Nanobody substitutions against a ferritin-like domain

This site on a ferritin-like domain-containing protein from Actinomycetes posed a mixed chemical problem. Its helices displayed small alanines and valines alongside charged arginines and carboxylates, with a loop bordering them. A binder had to cover nonpolar surface without leaving buried charges unpaired.

Target sequence: MRQLLQQDTGDQPRREPPPTQPGRAMLVALQVALAGEHATSYAYGVLGARLTGPDRERARTAYDAHRVLRDRLDALVREHGGQPVVAAAAYELPFPVRTKADARRLAGRVEERTAAPYADLVAAATGPVHRFATTALRDAAVRAAGWRGETQPFPGLPERTRG

Starting nanobody sequence: EVQLVESGGGLVQPGGSLTLSCAASGFTFVLAAMAWYRQAPGKKRELVAGIAVVGDPEFADSVKGRFTISRDNAKNSVYLQMNSLRAEDTAVYYCAAVDYTEGLHGIPDYWGQGTLVTVSS

Modelled complex:
């Protein structure tokens, strides 16, 4: 039902699986986070058109932050020997974005959705990548709360849906 | 053509156990988060357990300590082990997926058809 956002350290104990498993898990987590950032950038492009004033400024700031995260994730994937996942040609939105309220709702949803890959990355990474993921996770949670005004018990998984 | 196919539901006595299975196809399973939801008659569908791509699973408070969740990426499958079952666990259980590579239509993006679990004396 409910769960606080994860702020746990994600370091793997040295007596756990061989180092290659943590490296493989980290690369997968980087790719999922990058995929999430591609979708989030698309969503902010759509929703920004419906906002004015302080909400538009919030959306612009968030959009810029997500583009920086995307570029950093792309670089990290390459640095760790992977081929960065590319953005999809198009994304279907979960609902039409016609009003300011729709735009705020979409923004909250994509921030919630994006948080889970960063939680995975925190769990799978060490050193600078762990610190990067921890900051990204916290910032996504703050942005989600700011757009919605509610806490989500599971990152990226809604507590309840209509059946 | 995404498919999530649940199995393993049935009638069980209070205190008993069941294992639910979900076989997935039509999306990149290894890059998806998986979850189990349930819906009791007259109630809204609620999250029971989630399992991240690489991170630790999460559970609803009502099932914590009694249920566990696991995934097998080689078989594109996710499992819900339900122990110490109670009458209030009676529900249709749904497998669900968040597809980070192509999905944005909902959260979760994909749903199975459901499998009925009845806990009754």
């Amino acid at each position: 039902m409910r769960q606080l956002l994860q702020q746990d350290t994600g370091d793997q104990p040295r007596r756990e699986p061989p180092p290659t498993q943590p490296g493989r898990a980290m690369l997968v987590a980087l790719q999922v986070a990058l995929a999430g950032e591609h979708a989030t950038s698309y969503a902010y492009g759509v929703l920004g058109a419906r906002l004015t004033g302080p909400d538009r400024e919030r959306a612009r700031t968030a959009y810029d932050a997500h583009r920086v995260l995307r570029d950093r994730l792309d670089a990290l994937v390459r640095e760790h020997g992977g081929q960065p996942v590319v953005a999809a040609a198009a994304y279907e939105l979960p609902f039409p974005v016609r009003t300011k309220a729709d735009a705020r709702r979409l923004a909250g949803r994509v921030e919630e959705r994006t948080a889970a890959p960063y939680a995975d990355l925190v769990a799978a990474a060490t050193g600078p990548v762990h610190r990067f993921a921890t900051t990204a996770l916290r910032d996504a949670a703050v942005r989600a709360a700011g757009w919605r005004g509610e806490t989500q018990p599971f990152p990226g998984l809604p507590e309840r849906t209509r059946g | 053509e995404v498919q999530l196919v649940e199995s393993g539901g049935g009638l069980v006595q209070p205190g008993g156990s069941l294992t639910l299975s979900c076989a997935a196809s039509g999306f990149t399973f290894v890059l998806a988060a998986m979850a189990w939801y349930r819906q009791a008659p007259g109630k809204k569908r609620e999250l029971v357990a989630g399992i991240a791509v690489v991170g630790d699973p999460e559970f609803a408070d009502s099932v914590k300590g009694r249920f566990t969740i696991s995934r097998d990426n080689a078989k594109n499958s996710v499992y819900l082990q339900m122990n110490s079952l109670r009458a209030e666990d009676t529900a249709v259980y749904y497998c669900a997926a968040v597809d980070y590579t192509e999905g944005l239509h909902g959260i979760p993006d994909y749903w199975g058809q459901g499998t009925l679990v009845t806990v009754s004396s």

Every structure and every effect on binding described here was computed by a predictive model rather than measured.

In the starting design, binder L31, V53 and Y100 gathered around target V32, while binder V54 lay against target A25, V28 and D120. From the binder's CDR3, L104 reached target A39 and Y91, and D99, G103, I107 and D109 surrounded target R113. Framework residues met the target's C-terminal tail. All substitutions below were in the binder.

1. G103D, in CDR3, made predicted binding far weaker than for the starting design. The glycine backbone had hydrogen-bonded to target R113, but the variant could not be placed reliably. A nearby positive charge was no guarantee that aspartate would fit, and the loop may have needed glycine's small size or flexibility.

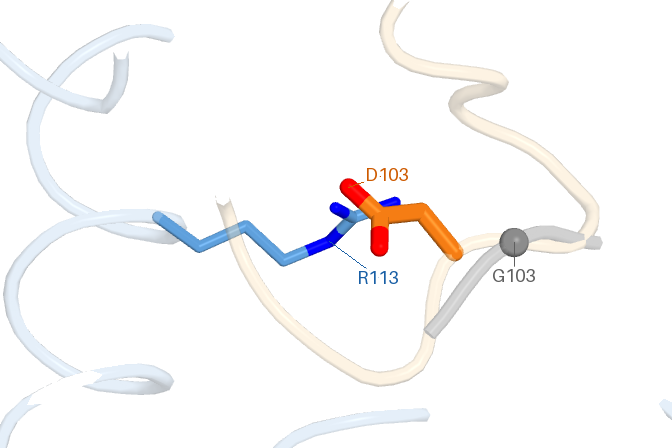
G103D overlaid on the earlier pose near target R113, with the old residue gray, the new one orange and the target blue. These views use one predicted model apiece and draw its polar contacts as dashes; only those that persist from model to model count as bonds in the text.

2. V30R, in CDR1, strengthened the modelled interaction and was carried forward. Both valine and arginine only grazed target V28. The binder shifted on the target, but the contacts did not explain the gain.

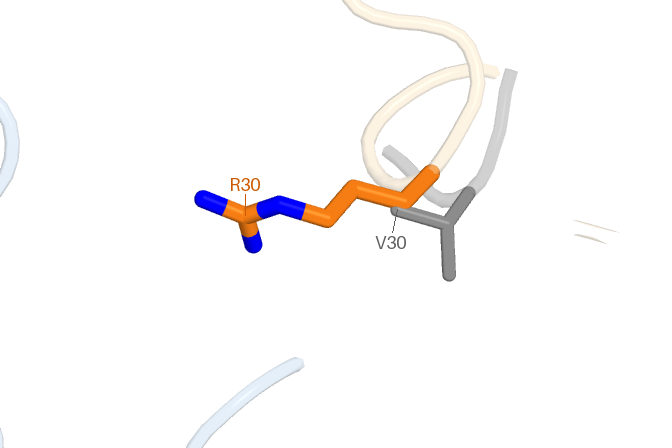
Close-up of V30R, with no target residue near enough to draw.

3. L31K in CDR1 and D99N in CDR3 gave a variant far less likely to bind, by the model, than the V30R design. Leucine had rested against target V32, and the aspartate backbone had bonded to target R113. No dependable complex emerged. Putting a charge against valine was a plausible cost, though neither substitution was tested alone.

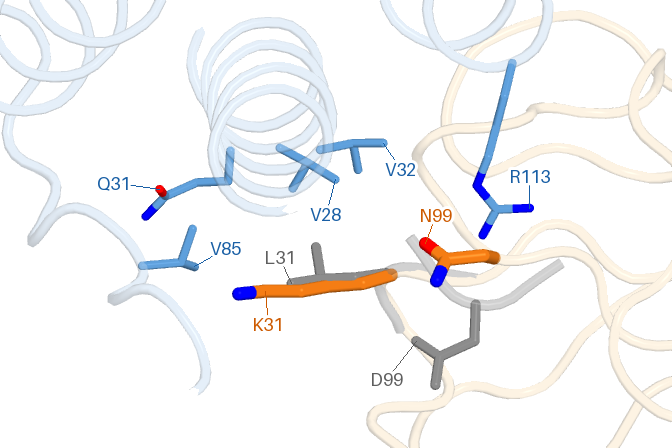
L31K and D99N overlaid on the earlier pose, with target V28, V32 and R113.

4. With L104I, in CDR3, predicted binding was weaker. Leucine had contacted target A39, Y91 and L93. Isoleucine kept A39 and the backbone hydrogen bond with target E92, but in a shifted pose it exchanged the other two for A43, P94 and V110. Branching closer to the backbone probably suited the target's loop less well, despite similar hydrophobicity.

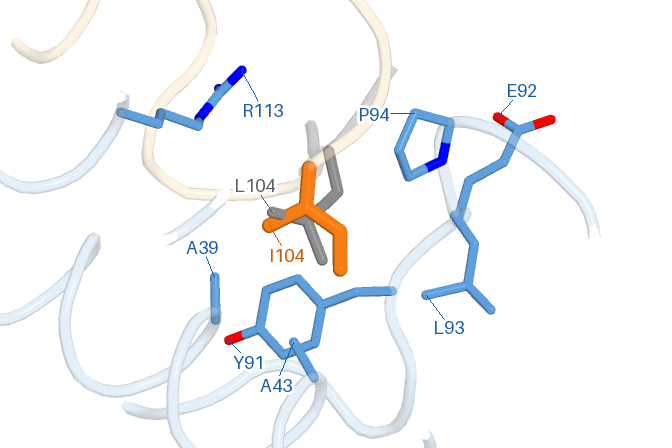
L104I among target A39, A43, Y91, E92, L93 and P94.

5. H105Y, also in CDR3, greatly weakened the modelled interaction. Histidine had lain against target E92 and hydrogen-bonded to it, whereas the variant's placement was uncertain. Tyrosine can also donate a hydrogen bond, so its greater size or different geometry was the likelier difficulty.

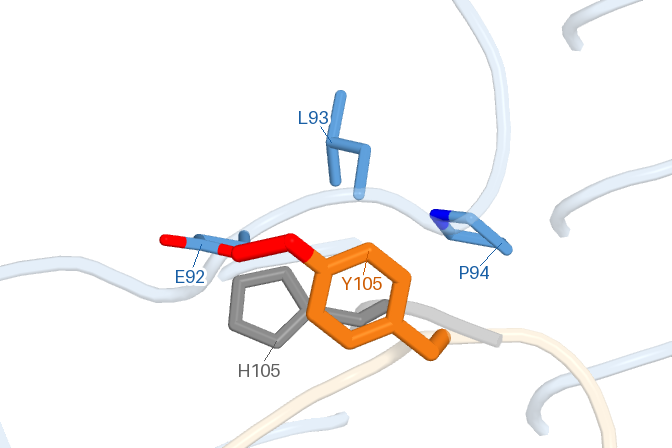
H105Y beside target E92, L93 and P94.

6. H105F left the design much less likely to bind, by the model. Phenylalanine could not reproduce histidine's hydrogen bond to target E92, and no reliable arrangement was found. Together with the tyrosine result, this suggested that six-membered aromatic rings fitted poorly here.

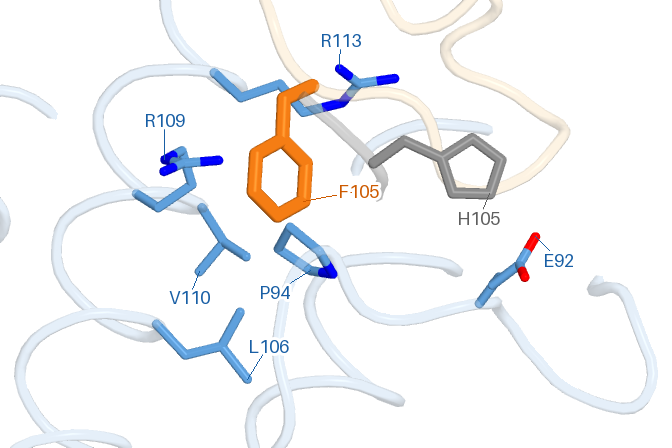
H105F overlaid on the earlier pose, with target E92, P94, R109 and R113.

7. L104G, I107E and D109Q, all in CDR3, made predicted binding far weaker. They removed the leucine contacting target A39, Y91 and L93, put a charge where isoleucine had brushed target R113, and neutralized that arginine's salt-bridge partner. With no trustworthy pose, the loss could not be divided among them.

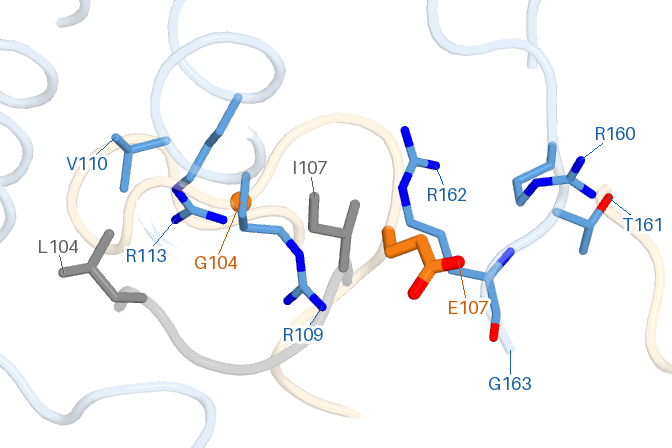
L104G and I107E overlaid on the earlier pose, with target R109, R113 and R160.

8. Combining L31Y, E58L and G103L, one in each CDR, weakened the modelled interaction sharply. Binder E58 had made no lasting contact, but L31 had covered target V32 and G103 had bonded to target R113. The new contacts were unresolved. Crowding at position 103 would have been consistent with G103D, although the other substitutions may have contributed.

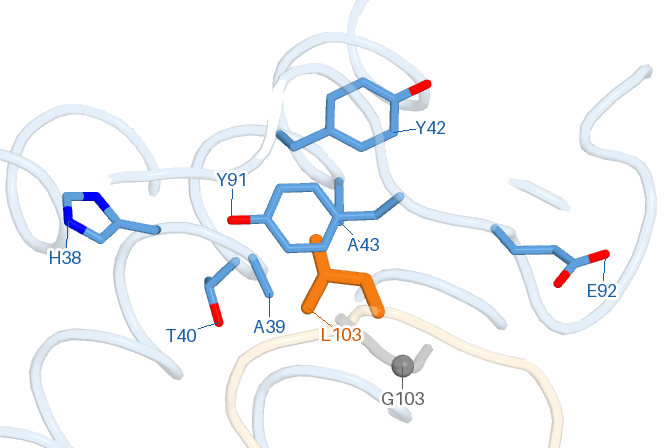
G103L overlaid on the earlier pose, with target A39, Y42, Y91 and E92.

9. F59W in CDR2, with G106Y and D109Y in CDR3, produced much weaker predicted binding. Binder F59 had lacked a steady partner, while G106 had skimmed target P94, R109 and R113. The variant had no convincing placement. Added bulk may have interfered, and a tyrosine could not maintain binder D109's salt bridge to target R113.

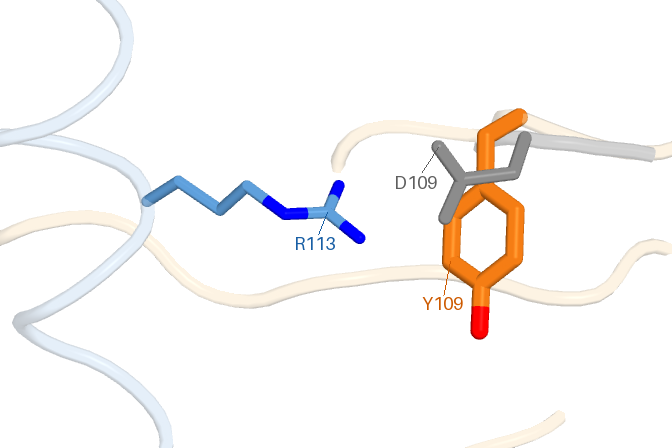
D109Y overlaid on the earlier pose beside target R113.

10. The variant carrying E58M and F59M in CDR2 and D99W in CDR3 was far less likely to bind, by the model. Of the original residues, only D99 had held a steady contact, through its backbone to target R113. Tryptophan might have distorted CDR3, but the structure was too uncertain to tell.

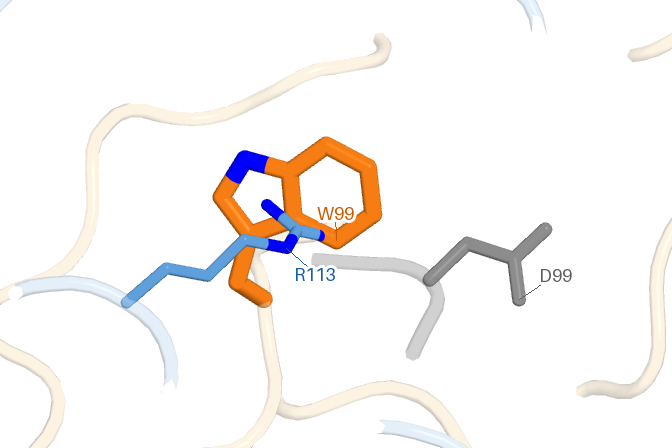
D99W overlaid on the earlier pose beside target R113.

11. V54M in CDR2, with L104I and H105M in CDR3, made the modelled interaction far weaker. Valine had fitted against target A25, V28 and D120, and the other two had engaged the loop around target E92. No clear pose remained. L104I had been less damaging alone, so one or both methionines probably added to the cost.

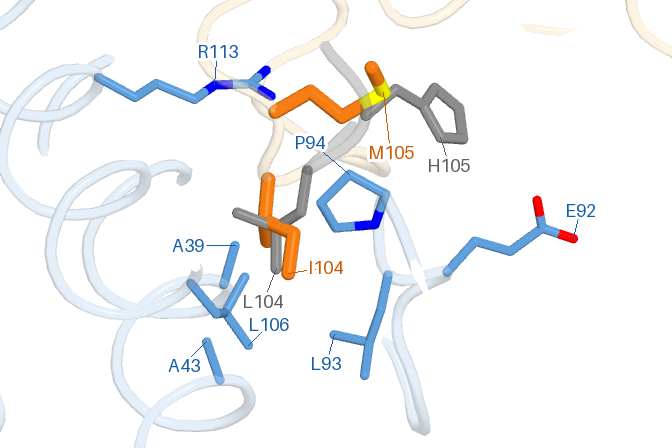
L104I and H105M near target A39, A43, E92 and P94.

12. G103W reduced predicted binding severely. Where glycine had offered a backbone hydrogen bond to target R113, tryptophan's contacts could not be established. Both a small acid and a large aromatic had now fared badly as single substitutions, supporting the inference that this position depended on glycine's compactness or backbone freedom.

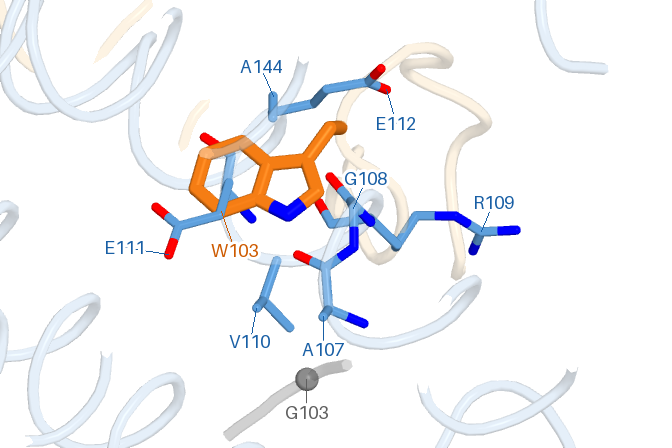
G103W overlaid on the earlier pose, with target R109, V110 and E112.

13. After T101I, in CDR3, the modelled interaction was weaker. Threonine had lightly touched target A35, A88 and Y91, and isoleucine still grazed A35 and Y91. However, the pose moved, separating binder L31 from target V32 and binder V54 from target A25, and breaking binder H105's hydrogen bond to target E92. These indirect losses probably mattered most. The V30R design remained the best design so far.

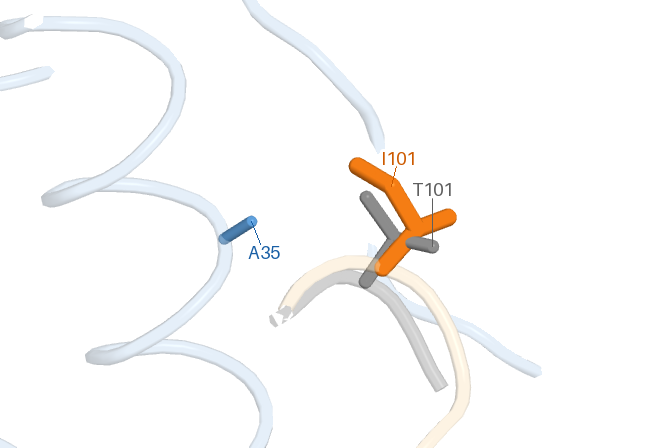
T101I beside target A35.

14. V53P and G55S, in CDR2, made predicted binding stronger, and both were kept. Valine had pressed against target V32, whereas proline only brushed V28, V32 and D120. Serine hydrogen-bonded to target D120, where glycine had made no steady contact. As the pose shifted, the backbone of binder G106 also gained a hydrogen bond to target R113. Pairing a hydroxyl with a carboxylate plausibly helped, and proline may have stiffened the loop, but their effects were not separated.

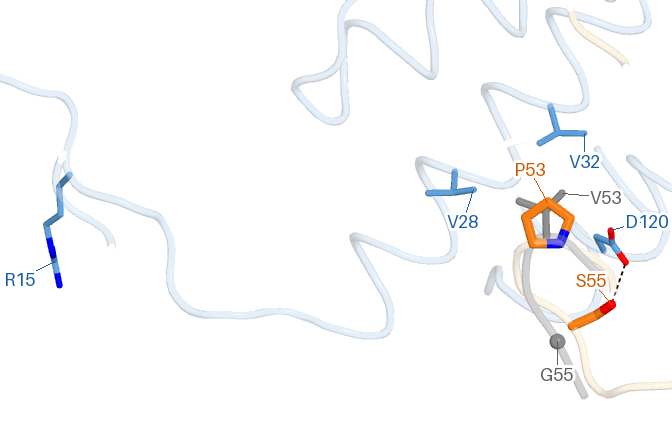
V53P and G55S with target R15, V28, V32 and D120.

15. E102S, H105L and I107L, in CDR3, gave a variant more likely to bind, by the model, than the best design so far, and all three were retained. Position 102 traded a faint contact with target Y91 for one with A88. Histidine 105 had by then only leaned on target E92; leucine instead met target A39 and P94 and bonded through its backbone to target R109. Binder L107 added target E112 to the existing R109 and R113 contacts. Elsewhere, binder V54 reached target A124, and both V54 and S55 gained backbone bonds to target D120, while binder G103 lost its bond to target R113 and L104 left target Y91. Better nonpolar fit may have outweighed those losses, though no single substitution could be credited.

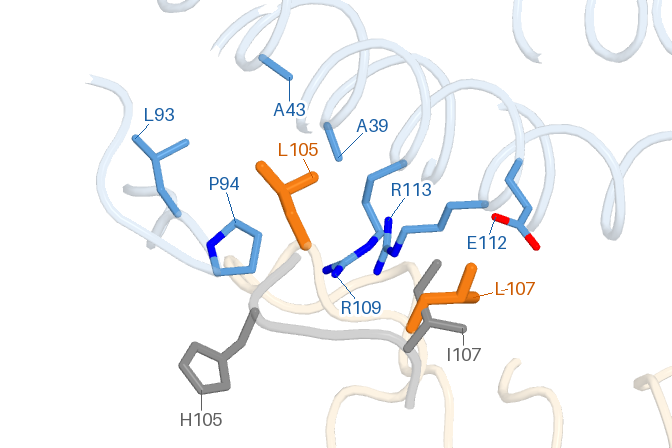
H105L and I107L with target A39, P94, R109, E112 and R113.

The best design overall carried V30R, V53P, G55S, E102S, H105L and I107L. Its interface was modelled with confidence, and its predicted binding was far stronger than at the start.

Final sequence: EVQLVESGGGLVQPGGSLTLSCAASGFTFRLAAMAWYRQAPGKKRELVAGIAPVSDPEFADSVKGRFTISRDNAKNSVYLQMNSLRAEDTAVYYCAAVDYTSGLLGLPDYWGQGTLVTVSS

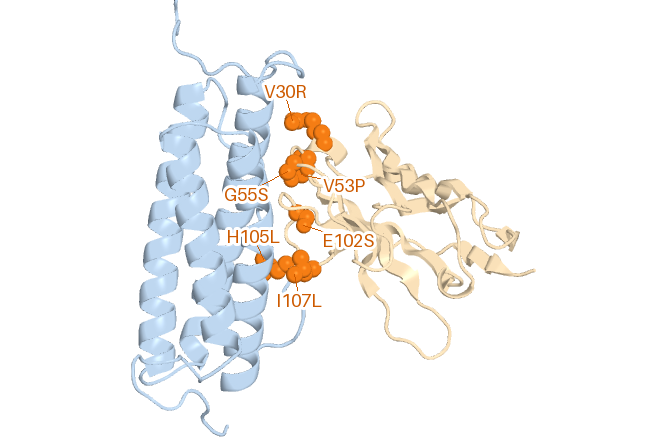
The final complex, with the target pale blue, the binder pale orange and side chains that differ from the start as orange spheres.

The predictions favored a binder that enclosed target R113, using an acidic D109 for a salt bridge, the backbones of D99, L104 and G106 for hydrogen bonds, and V98, Y100 and L107 for packing. They also favored nonpolar cover for the small helical residues: binder L31 and Y100 over target V32, V54 over target A25, V28 and A124, and L105 between target A39 and the loop's P94. A small hydroxyl side chain at binder position 55 suited target D120. Within the binder, the model preferred glycine at 103, leucine over isoleucine at 104 and threonine over isoleucine at 101. It disfavored phenylalanine or tyrosine at 105, along with every tested combination that replaced L31, V54, D99 or D109.